# Mutating a minibinder against sigma factor SigY

The target was RNA polymerase sigma factor SigY from Paenibacillaceae.

Target sequence: MDEQELIRKAQRGDAESLAQLLRQHYAFVRSYMLKATLNDQLAADLTQDAVLKAMERIRLYNGQSRFSSWLITIATRLFLDHLRRSKRERLWRDQEQRRMRWSAVSRGDVWPEALDALDALDEDMRIPVILKHYYGYTYEEIGAMLQLAAGTVKSRVHYGLQQVRKELADDEQ

Starting binder sequence: EEEEEEEEESEERLKKKIKEFRKKFKELREQAKEAKEEGGDDDEDNEKIEAMLVASKNKLLLDFLDSL

Backbone model:
Amino acid sequence: MDEQELIRKAQRGDAESLAQLLRQHYAFVRSYMLKATLNDQLAADLTQDAVLKAMERIRLYNGQSRFSSWLITIATRLFLDHLRRSKRERLWRDQEQRRMRWSAVSRGDVWPEALDALDALDEDMRIPVILKHYYGYTYEEIGAMLQLAAGTVKSRVHYGLQQVRKELADDEQ
Amino acid sequence: EEEEEEEEESEERLKKKIKEFRKKFKELREQAKEAKEEGGDDDEDNEKIEAMLVASKNKLLLDFLDSL
């Protein structure tokens, strides 16, 4: 069934069409959450939250962006909300969980060679770099997703790529 | 009209299913949190437990979608 037809039926309350639509995008959202979070448990939690929120808000999708872009926006905002909450709660176990995440990812999927360098980035640079470089969004699109000016996004991508280059050069030694 | 009533009934049924699923997933998140707090003895065993919990979460979501 055509994706646009699934969207129309889902927006009219057809649960089967909604489920099929989201099942088609599940792997895409999960792959993005893995790259953004570098944490398998958190990626699973946020992917589920993003899928459920998309189900609840399917009528708000207006077609001005691709459906995948709309899903990524939901997922990204959920991750940013998590970061604000966990910073306040001080439950962050970043270093040990990063090692576990890298091991699981290395065994499961082929990652670009730059992903180890992405681990060194703060999330405020990592997310824009992934969205721009890996997924091909424009600075304006990323700015809309992150509620940032396009110039700020461009700056963060620039500094993030410099850091990645630095990390890759150190690995050569 | 009659078409609008069917849409409202279908939407309400979906909302109920989502609400029930959120409760099940919330319970799974709490169980996973408790397992991590209790399982601090061995890094290799903790890695296996975490992988099982991630797999359980993914299966629960996909099973829910298949049930619709």

All structures and effects on binding were predicted by computation, not measured.

## Candidate 1: N58D

The mutation N58D, in binder helix 3, was predicted to improve binding. Asn58 had formed a hydrogen bond with target Tyr26. Aspartate kept that bond, settled against the tyrosine and added a salt bridge to target Arg30. Gaining a complementary charge with little change in size probably explained the benefit, and this became the best design so far.

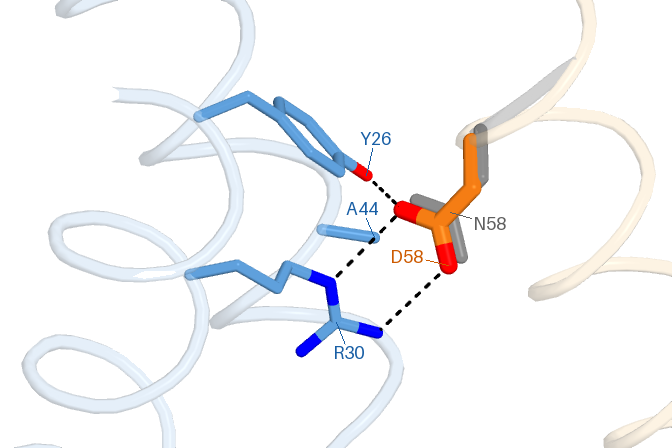
N58D beside target Tyr26, Arg30 and Ala44, with the old side chain gray, the new one orange and target residues blue. Here and below, any dashes link polar atoms that lie close in one sampled model; only those that persist from model to model count as bonds in the text.

## Candidate 2: R22K and E50D

Combining R22K in helix 1 with E50D in helix 2 left predicted binding about the same. Both preserved charge. Lys22, like the arginine, lay against target Leu52 and paired with target Glu56. Asp50 stayed against target Gln41, gained a hydrogen bond to target Ser103 and escaped the like charge of target Glu96, while binder Lys57 lost its packing against target Asp45. Neither mutation was kept.

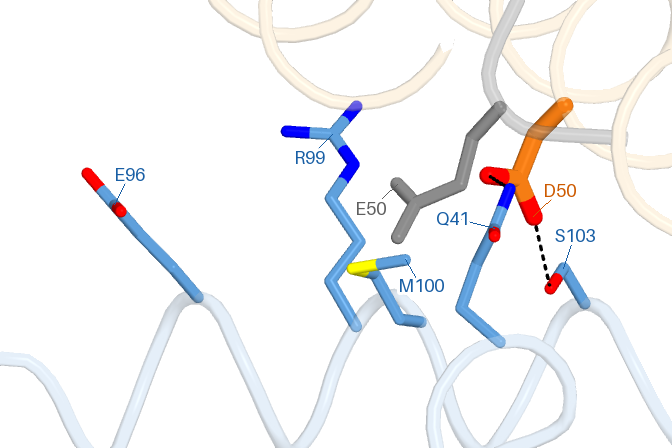
E50D with target Gln41, Glu96 and Ser103.

## Candidate 3: R29F and L61N

With R29F in helix 1 and L61N in helix 3, the modelled interface deteriorated sharply. Arg29 had formed salt bridges to target Asp45 and Asp49 and a hydrogen bond to target Gln48; phenylalanine found no lasting partner. Asn61 made hydrogen bonds to target Tyr26 and Gln48 but lost the leucine's nonpolar contact with target Val51. Either loss could have been responsible, and both mutations were discarded.

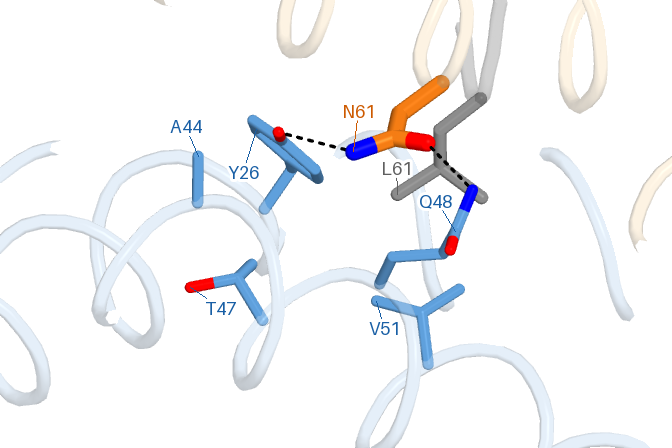
L61N among target Tyr26, Gln48 and Val51.

## Candidate 4: F25L and V54P

The candidate carrying F25L in helix 1 and V54P in helix 3 scored above the best design so far. The smaller Leu25 still touched target Gln48, though no longer Asp45. Pro54 took over the valine's place against target Asp40 and Gln41. Elsewhere, binder Leu14 met target Ala15 and binder Asp58 nestled against target Arg30, while binder Glu50 let go of target Gln41.

Proline often suits the start of a helix and may have steadied this one, but the two effects were not separated. Both mutations were carried forward.

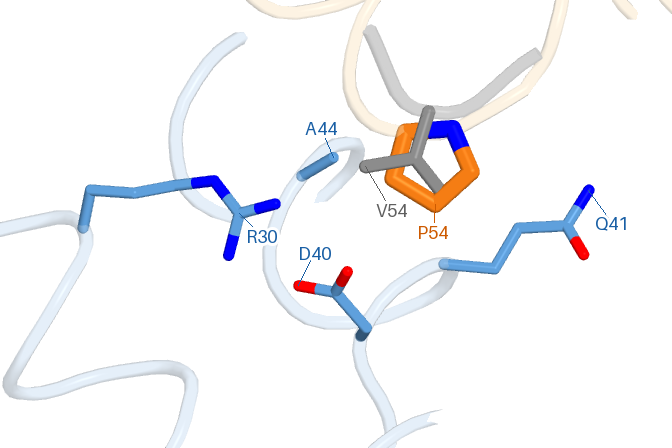
V54P near target Asp40, Gln41 and Ala44.

## Candidate 5: R29F and P54W

Together, R29F and P54W were predicted to impair binding severely. Phe29 again gave up the salt bridges to target Asp45 and Asp49. The bulky Trp54 touched target Gln41 but lost the proline's contact with target Asp40. Two large setbacks sharing R29F suggested that the arginine mattered, although it was never changed alone. The pair was dropped.

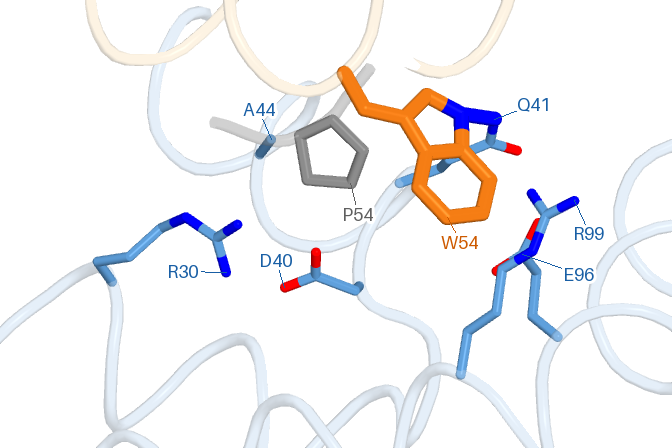
P54W with target Arg30, Asp40 and Gln41.

## Candidate 6: E50D

On its own, E50D scored about level with the best design so far. Neither glutamate nor aspartate held a steady contact with the target in this background, so shortening the side chain presumably mattered little. Glu50 stayed.

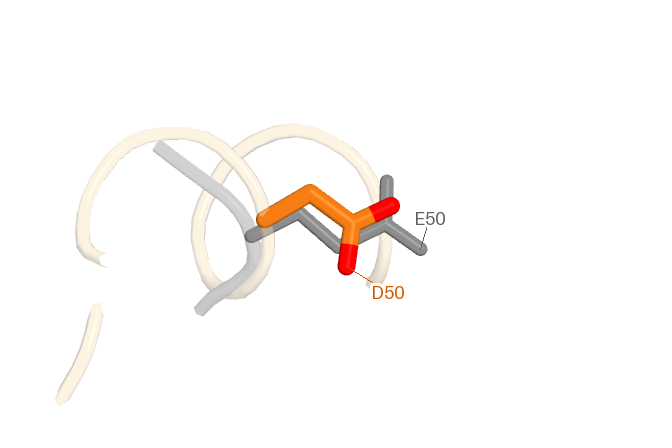
E50D, with no target residue near enough to be drawn.

## Candidate 7: K57M

The modelled interface deteriorated with K57M in helix 3. Lys57 had rested against target Ala44 and Asp45, forming a salt bridge with the latter. Neutral methionine kept the backbone hydrogen bond to target Gln48 and leaned on that residue instead. Binder Arg29 also lost its bridge to Asp45, so the likely cost was depriving this target acid of both positive partners. Lys57 was retained.

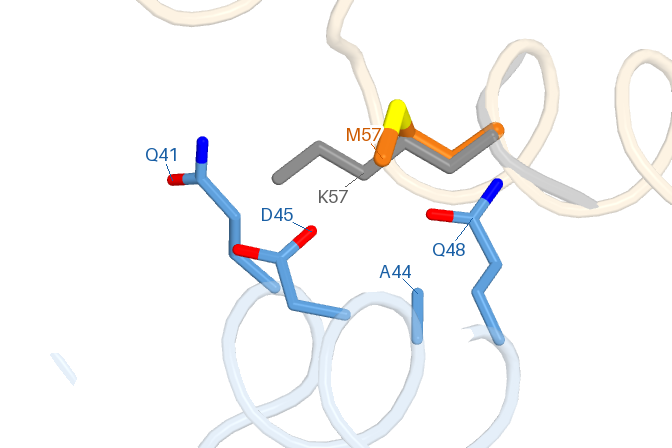
K57M beside target Ala44, Asp45 and Gln48.

## Candidate 8: E7D and L65Q

Pairing E7D in helix 1 with L65Q in helix 3 gave a candidate that scored far below the best design so far. Leu65 had fitted among target Ala19, Leu22, Arg23 and Met55, of which glutamine retained only Met55. Asp7 merely grazed target Arg12, where the longer glutamate had rested. A polar amide in a largely hydrophobic patch seemed the likelier cause, but neither mutation was tested alone. Both were rejected.

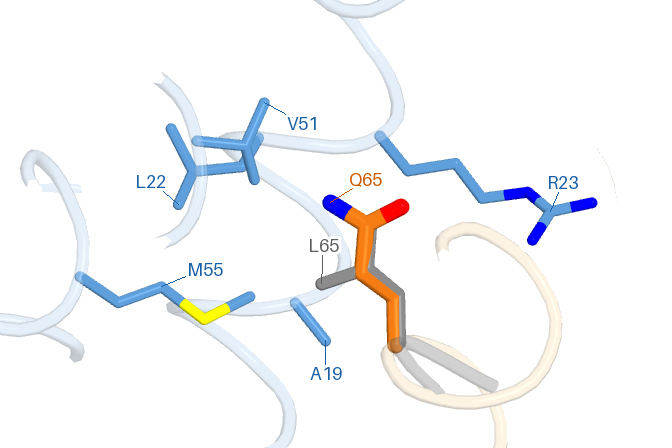
L65Q among target Ala19, Leu22, Arg23 and Met55.

## Candidate 9: E7W and D58L

E7W with D58L was predicted to impair binding greatly. The binder could not be placed reliably, so its new contacts were unknown. The mutations removed Glu7, which had touched target Arg12, and Asp58, the partner of target Tyr26 and Arg30. Neither was adopted.

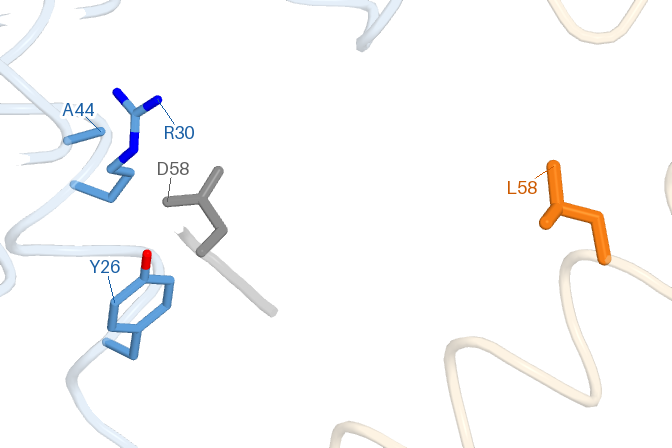
D58L, with the variant overlaid on the earlier design's pose, near target Tyr26 and Arg30.

## Candidate 10: K57Q, L61S and L62I

Three mutations in helix 3, K57Q, L61S and L62I, made the modelled interface deteriorate markedly. Gln57 replaced the salt bridge to target Asp45 with a hydrogen bond, Ser61 no longer reached target Val51, and Ile62 kept target Arg23 but lost Tyr26. New hydrogen bonds to target Gln48 apparently could not repay the lost charge and nonpolar contact. All three were set aside.

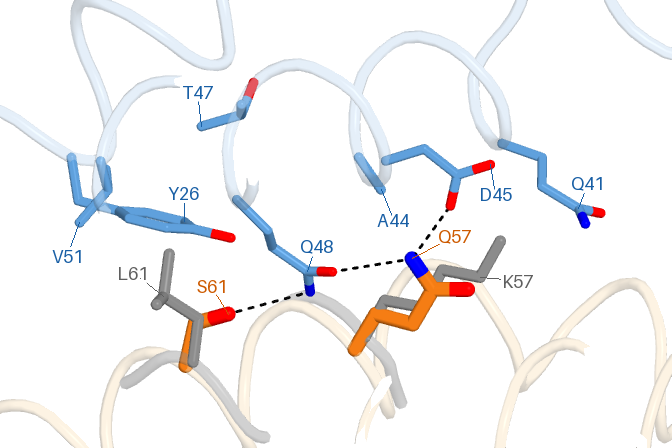
K57Q and L61S with target Tyr26, Asp45, Gln48 and Val51.

## Candidate 11: E7Y

Predicted binding was essentially unchanged by E7Y. Tyrosine lay against target Arg12 as glutamate had, suggesting that this contact did not require a negative charge. Glu7 remained.

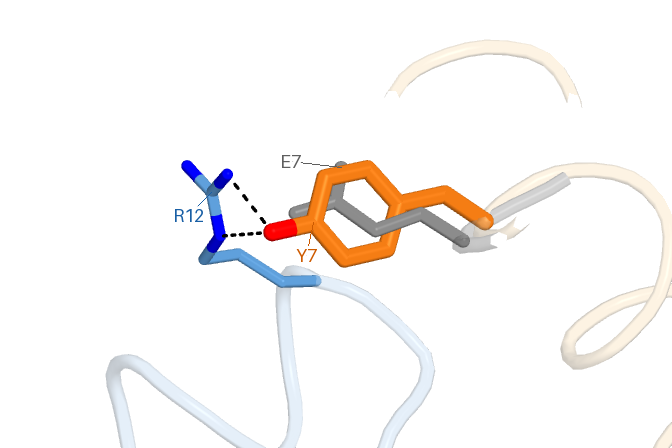
E7Y next to target Arg12.

## Candidate 12: D58L

Introduced alone, D58L scored below the best design so far. Leucine touched target Arg30 and Thr47 but could supply neither the salt bridge to Arg30 nor the hydrogen bond to target Tyr26. Binder Leu61 also lost contact with that tyrosine. Aspartate had now outscored both asparagine and leucine, pointing to a preference for a negatively charged hydrogen-bond acceptor, and it stayed.

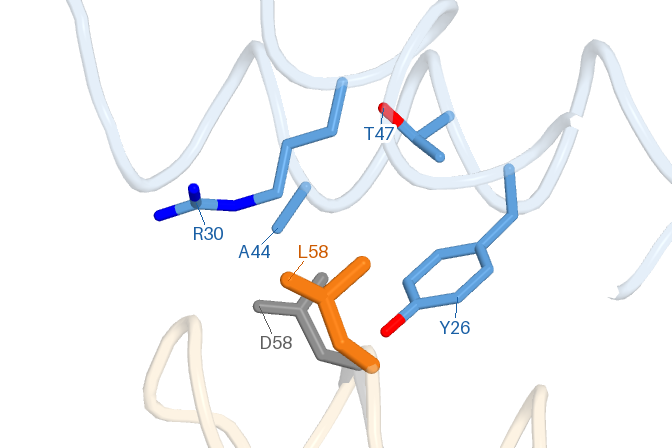
D58L beside target Tyr26, Arg30 and Thr47.

## Candidate 13: M52Y, K57Y and D58W

The combination of M52Y in helix 2 with K57Y and D58W was predicted to impair binding drastically. No dependable arrangement of the complex emerged. Met52 had only brushed target Gln41, whereas Lys57 and Asp58 had each formed a salt bridge, so exchanging those charges for large rings was a plausible cause. None was carried forward.

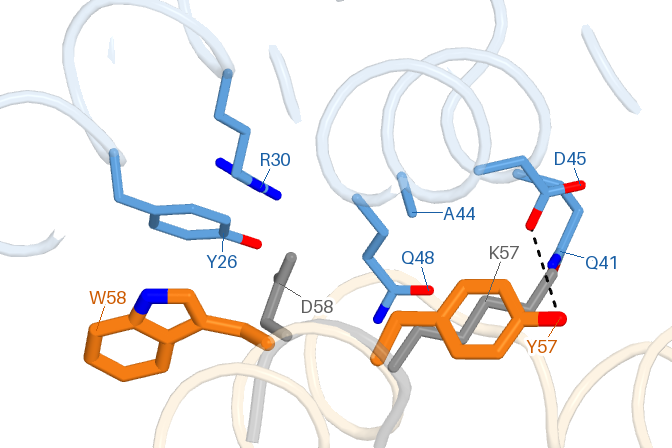
K57Y and D58W with target Tyr26, Arg30 and Asp45.

## Candidate 14: L25M and L65N

With L25M and L65N, the design scored far below the best design so far. Its position on the target was too uncertain to read contacts. Leu25 had touched target Gln48, and Leu65 had occupied the patch around target Leu22 and Met55. The result echoed the earlier polar replacement of Leu65, although L25M may have contributed. Both leucines were retained.

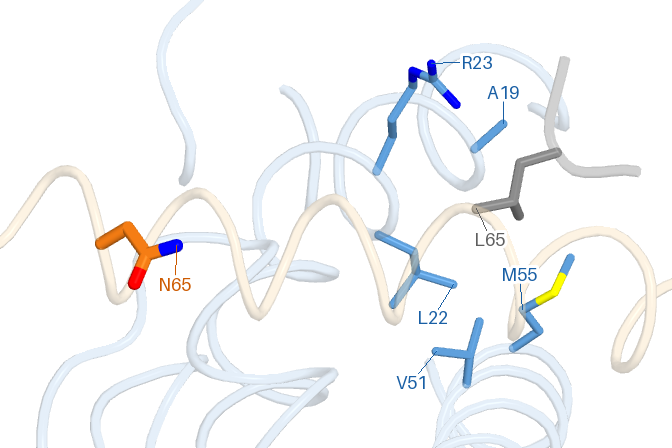
L65N, with the variant superimposed on the earlier design's pose, among target Ala19, Leu22, Arg23 and Met55.

## Candidate 15: E11F, E50D and A51K

E11F in helix 1, together with E50D and A51K in helix 2, was predicted to improve binding. Glu11 had formed a salt bridge with target Arg59; the phenylalanine ring instead lay among target Gln11, Arg12, Gly13, Ile58 and Arg59. Binder Glu8 took over the bridge and binder Ser10 met target Gly13, while binder Leu14 left target Ala15.

Positions 50 and 51 had no stable target contacts before or after, and E50D alone had been neutral. Phe11 was therefore the likeliest contributor, though an indirect effect of Lys51 could not be excluded. All three were kept.

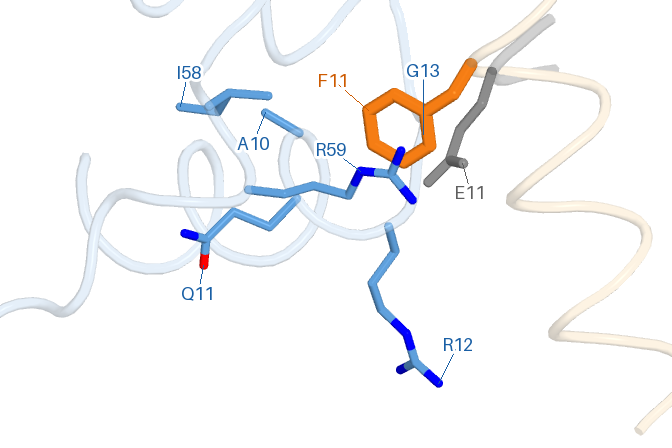
E11F among target Gln11, Arg12, Gly13, Ile58 and Arg59.

## The final design

Candidate 15 was the best overall. Carrying E11F, F25L, E50D, A51K, V54P and N58D, it scored far above the starting design, and its interface was predicted with confidence.

Final binder sequence: EEEEEEEEESFERLKKKIKEFRKKLKELREQAKEAKEEGGDDDEDNEKIDKMLPASKDKLLLDFLDSL

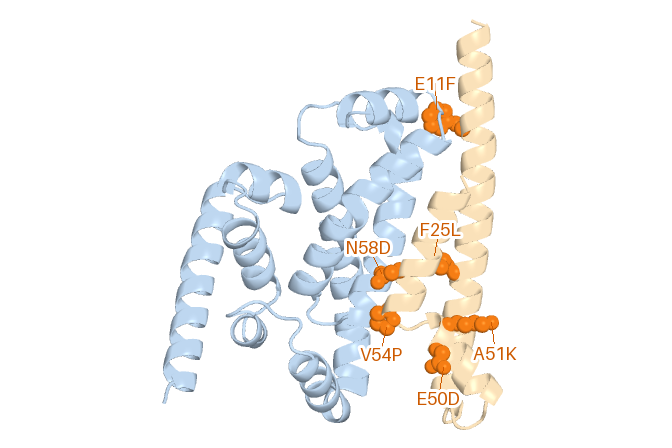
The final complex, with the target pale blue, the binder pale orange and side chains that differ from the start as orange spheres.

## What SigY asked of a binder

The predictions favored matched charges: aspartate at binder position 58 for target Tyr26 and Arg30, lysine at 57 for target Asp45, and probably arginine at 29 for target Asp45 and Asp49.

They also favored nonpolar contact, although that evidence came from combined mutations. Binder Leu61 reached target Val51, Leu65 covered the patch around target Leu22 and Met55, and Phe11 brought a ring to target Arg12 and Ile58. Binder Leu25 and Pro54 were favored as a pair. Binder Ile18, Phe21 and Phe64 covered target Leu52 and Met55 but were never varied.

Binder positions 7, 22 and 50 tolerated some substitution. The changes to avoid, by these predictions, were removing the charges at 29, 57 or 58 and making 61 or 65 polar, even where new hydrogen bonds formed.